# Tuning a nanobody against a DUF1801 protein

The target is a DUF1801 domain-containing protein from Xanthomonadaceae.

Target sequence: MKTPRQSAATTNSTAAETQPNLFAALRSLMIPYRSRLDVVHDEDDHFYANCRHLDAKGKAQFFGAVKVSGRKHVVHFMPVYDFPELLSDISPALKKRMQGKSCFNFDALDPALLQELQHLVEQGVARYENAGKL

Starting nanobody, numbered sequentially along the chain: EVQLQASGGGLVQAGGSLRLSCAASGSTFTIFGMAWYRQSPGKERELVAKSHGGSITYADSVKGRFTISNDAAKNTVDLQMNSLKPEDTAVYYCNADVWVDDPDYVGDEDVWGQGTQVTVSS

Modelled complex:
């Protein structure tokens, strides 16, 4: 427990959140790849990683982030921005969680959507590997 | 809130050149994609040039004549337009994909600037 200010009692009114930390679940989507990433932030409410590969202008290539903003957890996953075809087969439910071209918003743990997003992350990583970005 | 301001339009004779600039200001943000669009009277808005993930795309009608570029010193994305033709006459709009990171909002946004008129006389 890294956040002693949070009360376990406040979670009983949101029965949909029966899991541990939603942030940790979302962060775990990217952690399998951390050895190929340059992790810039890894805090209780903020995960931010670049690829180790530099872009054509010699700048760090953003890979993805998870950030908490109130109850909203934002997953920013850059491979779907670069390769929008990765989004062709996502479910309507996951598509509803999107904001913009590369962000997904969550306010509760949904195991089916997390599993689907995990698969999307795997596809995005493979695509970045093929493009020489990882 | 992120705002885009397009500038540099005007009247120019065919064969001439103009340089458009799109400046971003406002909230804490990171730009990860920028584009220029144009709209002629009676037509739909069309993509002119896009810088996206390190790749640059141009409409066929402007390829070889227009160049999209960044000006890091001014924090702008510019469109250099050469060998202008009367059919390039349009209102030009800049557009950006930004990551906003404010205390009350975090997210990916699609932001549009006000247009700037380009008129190319024959």
């Amino acid at each position: 427990m890294k956040t002693p200010r949070q009360s376990a009692a406040t979670t009983n009114s949101t029965a949909a959140e029966t899991q541990p930390n939603l942030f940790a679940a979302l962060r775990s989507l990217m952690i399998p790849y951390r050895s190929r990433l340059d992790v810039v932030h890894d805090e209780d409410d903020h995960f931010y990683a670049n690829c180790r590969h530099l872009d054509a202008k010699g700048k760090a290539q953003f890979f993805g982030a998870v950030k908490v903003s109130g109850r909203k957890h934002v997953v920013h996953f850059m491979p779907v921005y670069d390769f929008p075809e990765l989004l062709s087969d996502i479910s309507p439910a996951l598509k509803k969680r999107m904001q913009g071209k590369s962000c997904f918003n969550f306010d509760a743990l949904d195991p089916a959507l997390l599993q689907e997003l995990q698969h999307l992350v795997e596809q995005g990583v493979a695509r970045y590997e093929n493009a020489g970005k990882l | 809130e992120v705002q885009l301001q397009a500038s540099g339009g005007g009247l120019v004779q065919a064969g001439g050149s103009l340089r458009l600039s799109c400046a971003a200001s406002g909230s804490t943000f990171t730009i990860f994609g920028m584009a220029w669009y144009r709209q002629s009277p009676g037509k739909e808005r069309e993509l002119v040039a896009k810088s996206h993930g390190g790749s640059i795309t141009y409409a066929d009608s402007v390829k070889g004549r227009f160049t999209i570029s960044n000006d890091a010193a001014k924090n702008t994305v510019d469109l250099q337009m050469n060998s202008l033709k009367p059919e390039d006459t349009a209102v030009y709009y800049c557009n950006a994909d930004v990551w906003v990171d404010d205390p009350d909002y975090v997210g990916d946004e699609d932001v549009w600037g006000q247009g700037t008129q380009v008129t190319v006389s024959s």

All structures and all effects of substitutions described here come from computational predictions, not measurements.

## 1. W99N

What happens when W99N puts a small amide into the binder's CDR3 loop?

Result: The substitution is predicted to weaken binding. In the parent sequence, meaning the best design so far, W99 rests against target strand residues V74, H76 and C103. The mutant cannot be placed reliably, but asparagine is probably too small and polar to cover this patch.

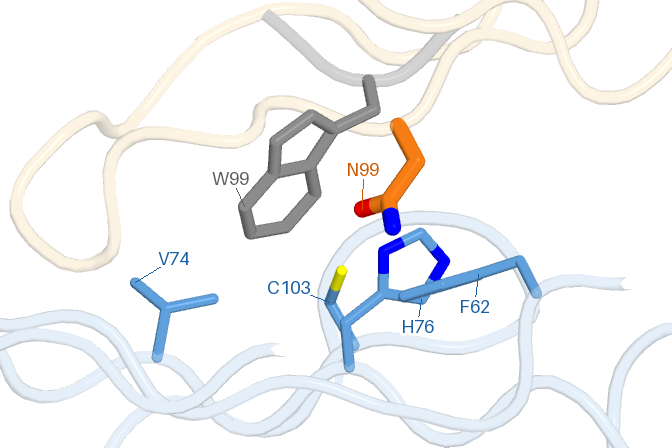
W99N overlaid on the parent's pose, with the old side chain in gray, the new in orange, and target F62, V74, H76 and C103 in blue. Each close-up shows one of several predicted models, with close polar atoms joined by dashes; the text goes by what most predictions agree on, which may be fewer bonds.

## 2. F32T

How does F32T, in CDR1, affect the binder?

Result: The mutant scores below the parent sequence. F32 lies against target H76, M78 and Y81. Threonine's position is uncertain, though its short branch seems unlikely to match a ring's contact with all three.

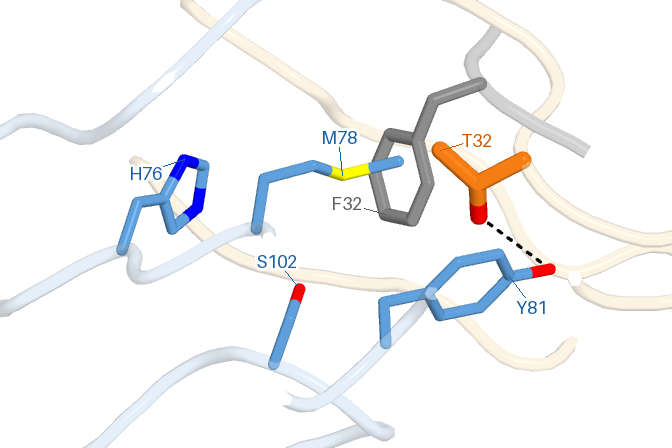
F32T beside target H76, M78, Y81 and S102.

## 3. Y105S

What follows from Y105S, which keeps a hydroxyl in CDR3 but removes the ring?

Result: This mutant is expected to be a weaker binder. Y105 touches target Q99 and forms a hydrogen bond with it. No dependable arrangement emerges for serine, whose hydroxyl may sit too near the backbone to reach that partner.

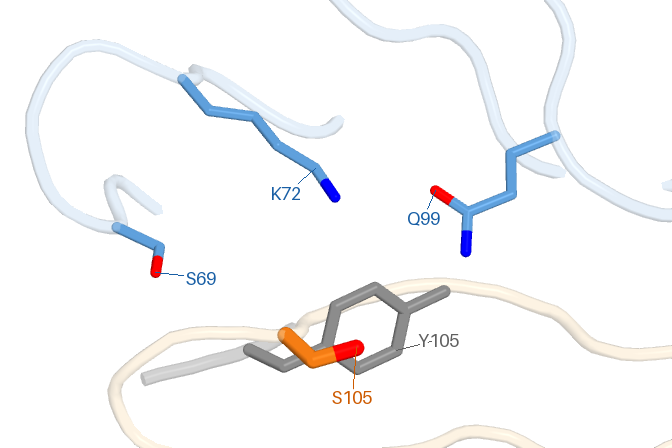
Y105S with target S69, K72 and Q99.

## 4. G33F and D97Q

How do G33F in CDR1 and D97Q in CDR3 fare together?

Result: The pair scores far below the parent sequence. G33 only grazes target Y81, while D97 hydrogen-bonds to Y81 and forms a salt bridge with target K101. Added bulk, lost charge or both could be responsible, and the mutant's uncertain structure cannot settle which.

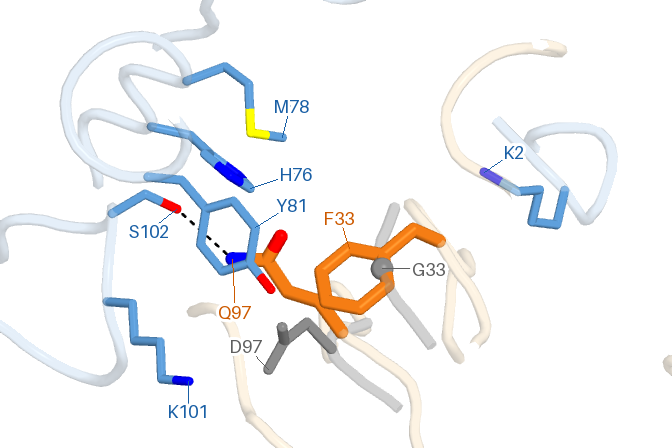
G33F and D97Q with target residues including H76, M78, Y81 and K101.

## 5. W99Q and D108L

What is the effect of combining W99Q and D108L in CDR3?

Result: The combination is inferior by the score. It removes the ring covering target V74, H76 and C103, along with the carboxylate that hydrogen-bonds to the target's K101 and S102. The mutant has no trustworthy pose, and either loss could matter.

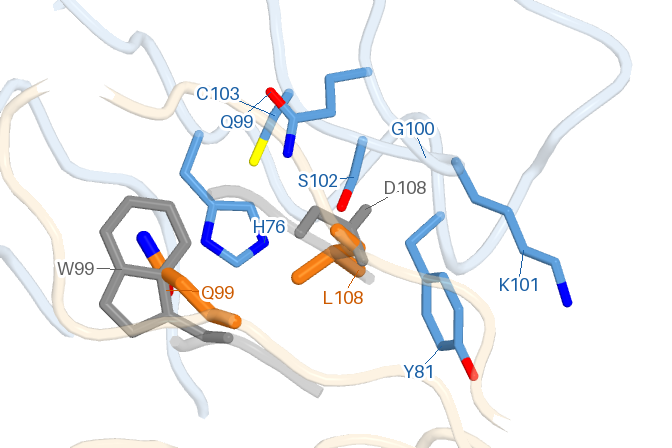
W99Q and D108L overlaid on the parent's pose, with target H76, Y81 and Q99 through C103.

## 6. P103N

Does exchanging a CDR3 proline through P103N make a difference?

Result: Binding is predicted to weaken. P103 merely brushes target S69 and the mutant's placement is unclear, so contacts do not explain this. Proline's rigidity may help hold the loop in shape.

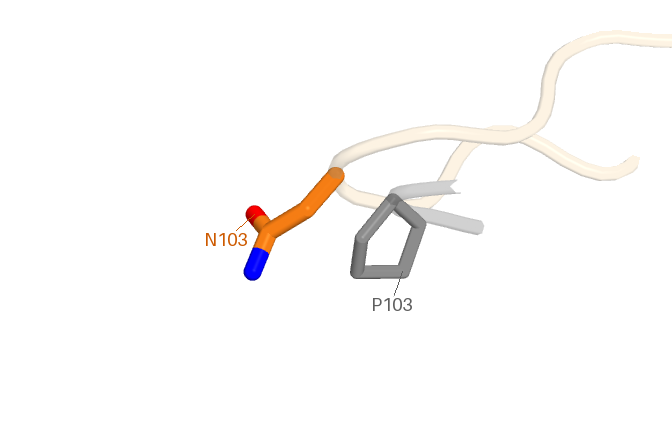
P103N, with no target residue near enough to be drawn.

## 7. Y105T

How does a branched, hydroxyl-bearing side chain do in Y105T?

Result: The mutant scores below the parent sequence, which is still the starting design. Threonine cannot be located with confidence, but like serine it probably lacks tyrosine's reach toward target Q99.

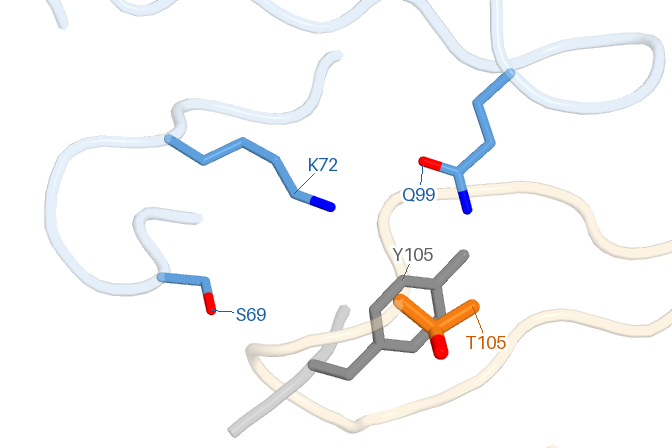
Y105T overlaid on the parent's pose, near target S69, K72 and Q99.

## 8. D108E

What does D108E do by lengthening a CDR3 acid by one carbon?

Result: It is predicted to strengthen binding, and the mutant becomes the parent sequence. D108 sits against target G100 and C103, hydrogen-bonding to the backbone of K101 and S102 and to the S102 side chain. E108 keeps all of this, adds a hydrogen bond to the target's C103 backbone, and gains a backbone hydrogen bond with target Q99. The extra length appears to seat the carboxylate better along this loop, where backbone NH groups can serve as donors.

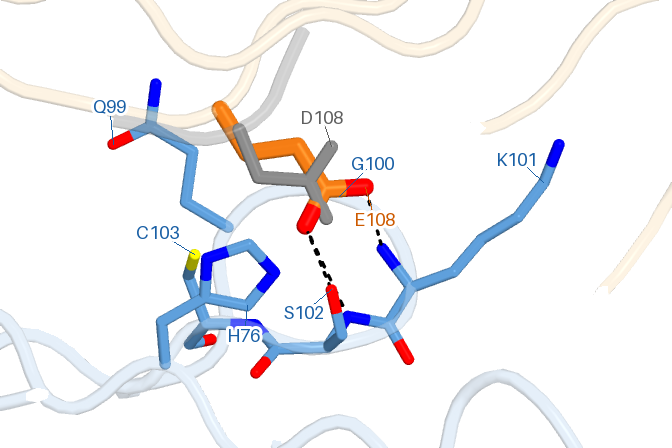
D108E with target H76 and Q99 through C103.

## 9. D101Q and Y105F

What comes of removing a charge and a hydroxyl from CDR3 with D101Q and Y105F?

Result: The mutant is inferior to the new parent sequence by the score. D101's salt bridge with target K67 and Y105's hydrogen bond to target Q99 give way to glancing contacts. Binder E108 also loses its bond to the target's C103 backbone. These polar links probably help, although neither substitution is tested alone.

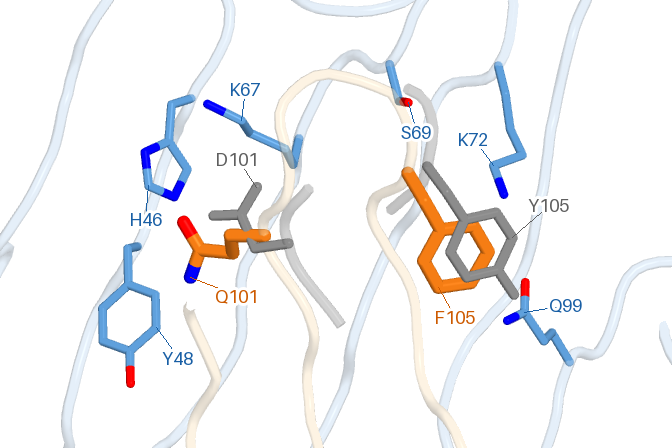
D101Q and Y105F with target H46, Y48, K67, S69, K72 and Q99.

## 10. F32E

How does the interface respond when F32E brings an acid into CDR1?

Result: A much weaker binder is expected. The ring that meets target H76, M78 and Y81 is gone, and no reliable pose remains. The drop is larger than with threonine, perhaps because burying a charge against this largely nonpolar patch carries an extra cost.

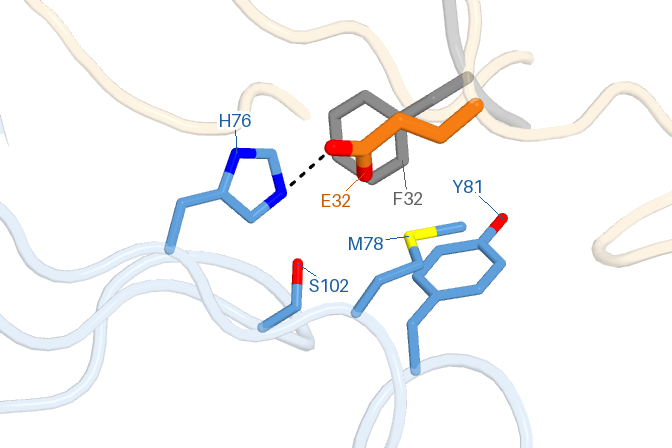
F32E beside target H76, M78, Y81 and S102.

## 11. W99F and D110E

Where do two conservative CDR3 substitutions, W99F and D110E, leave the design?

Result: The mutant scores above the parent sequence, and both are carried forward. F99 covers target V74, H76 and C103 as tryptophan does, which suggests that the ring is what asparagine and glutamine lack. D110 has no consistent target contact, whereas E110 just reaches target K101. Binder V106 also gains contact with target V74. Neither substitution can be credited alone.

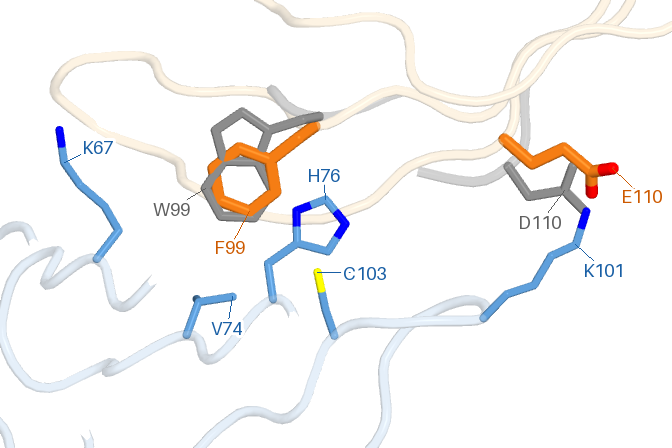
W99F and D110E with target K67, V74, H76, K101 and C103.

## 12. E108I

What if E108I makes this CDR3 position hydrophobic?

Result: The substitution is predicted to weaken binding greatly. Isoleucine's side chain cannot make E108's hydrogen bonds to target K101, S102 and C103. The mutant's geometry is unresolved, but the outcome suggests that this loop needs a polar partner.

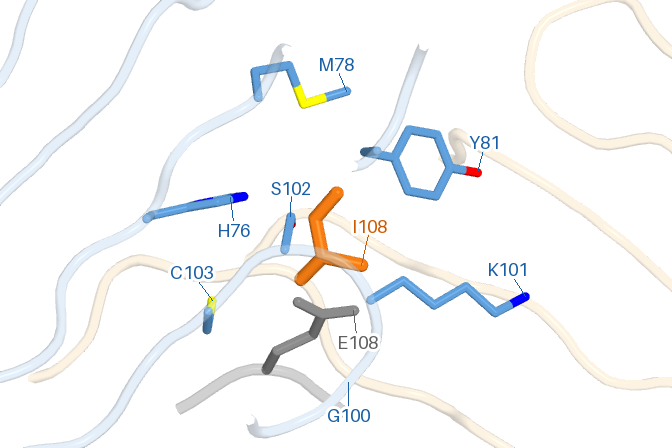
E108I with target H76, M78, Y81 and G100 through C103.

## 13. V106L

How does a larger aliphatic residue in CDR3, V106L, compare?

Result: It scores about level with the parent sequence, so valine stays. Both residues contact target K67, S69 and V74 and make a backbone hydrogen bond with K72. Leucine also touches target V68, and binder H52 gains a hydrogen bond to target D82, yet the additions bring no clear predicted benefit.

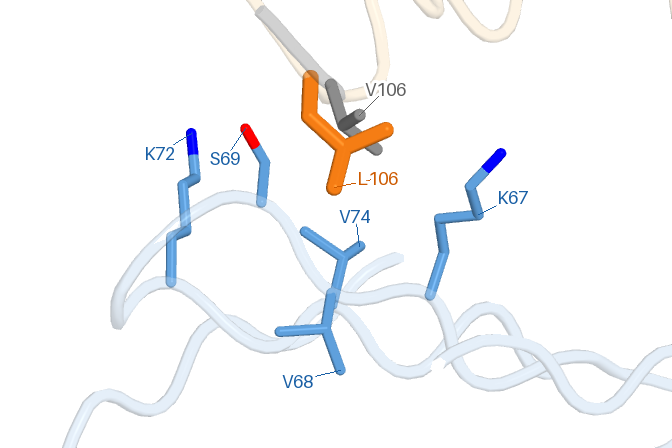
V106L with target K67, V68, S69, K72 and V74.

## 14. G53N

What happens when G53N gives a CDR2 glycine a side chain?

Result: The mutant is superior by the score and becomes the parent sequence. G53 offers only a backbone hydrogen bond with target K133. N53 keeps it, nestles against target Q61, F62 and M78, and hydrogen-bonds to the target's F62 backbone, D82 and Y128. An amide both donates and accepts hydrogen bonds, which likely suits these mixed partners. Binder K50 also gains a hydrogen bond to target Y81, though it comes near the like charge of target K101.

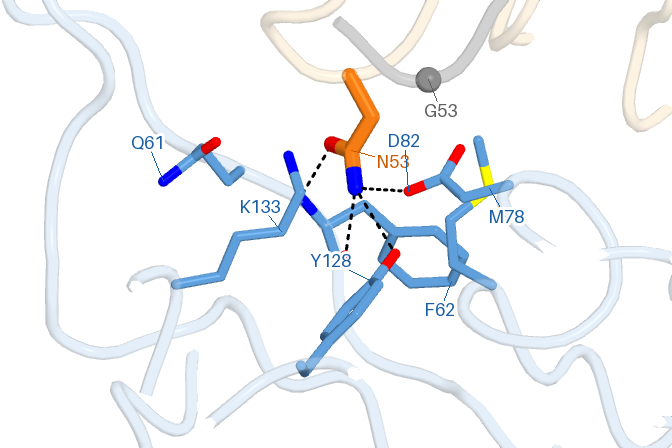
G53N among target Q61, F62, M78, D82, Y128 and K133.

## 15. F32N and G54T

What do F32N in CDR1 and G54T in CDR2 do together?

Result: The mutant scores far below the parent sequence and is set aside. N32 still touches target M78 and Y81 and now hydrogen-bonds to H76. T54 meets target D82, whereas G54 only skims target D55 and Q61. Other contacts appear too, but binder K50 loses its hold on target Y81. Losing the ring is a plausible cause, in line with F32T and F32E, although G54T may contribute.

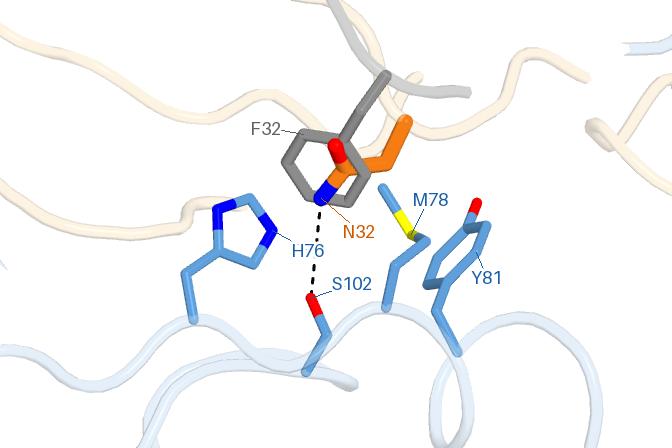
F32N beside target H76, M78, Y81 and S102.

## What this target wants from a binder

The best design carries G53N, W99F, D108E and D110E. It has a confidently modelled interface and is expected to be a much stronger binder than the starting nanobody.

Final sequence: EVQLQASGGGLVQAGGSLRLSCAASGSTFTIFGMAWYRQSPGKERELVAKSHNGSITYADSVKGRFTISNDAAKNTVDLQMNSLKPEDTAVYYCNADVFVDDPDYVGEEEVWGQGTQVTVSS

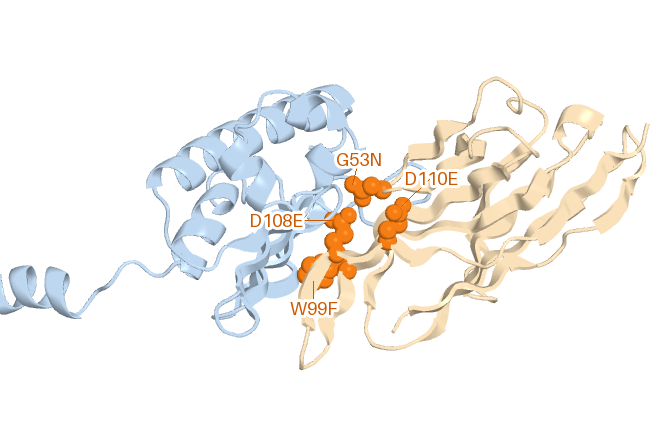
The final complex, with the target in pale blue, the binder in pale orange and the side chains that differ from the start as orange spheres.

The predictions favor two aromatic anchors on the binder: F32 against target H76, M78 and Y81, and phenylalanine or tryptophan at position 99 against target V74, H76 and C103. They also favor glutamate at position 108, bonding along target K101 to C103, and asparagine at position 53, linking target F62, D82 and Y128.

Around these, the final model pairs binder D97 and E110 with target K101, and binder D101 with target K67, although none of these three acids is tested alone. Tyrosine is preferred at position 105, probably for its reach to target Q99, and proline outscores asparagine at 103. Position 106 accepts valine or leucine.

The predictions argue against small polar or acidic residues at binder position 32, amides at 99, short side chains at 105 and hydrophobic ones at 108.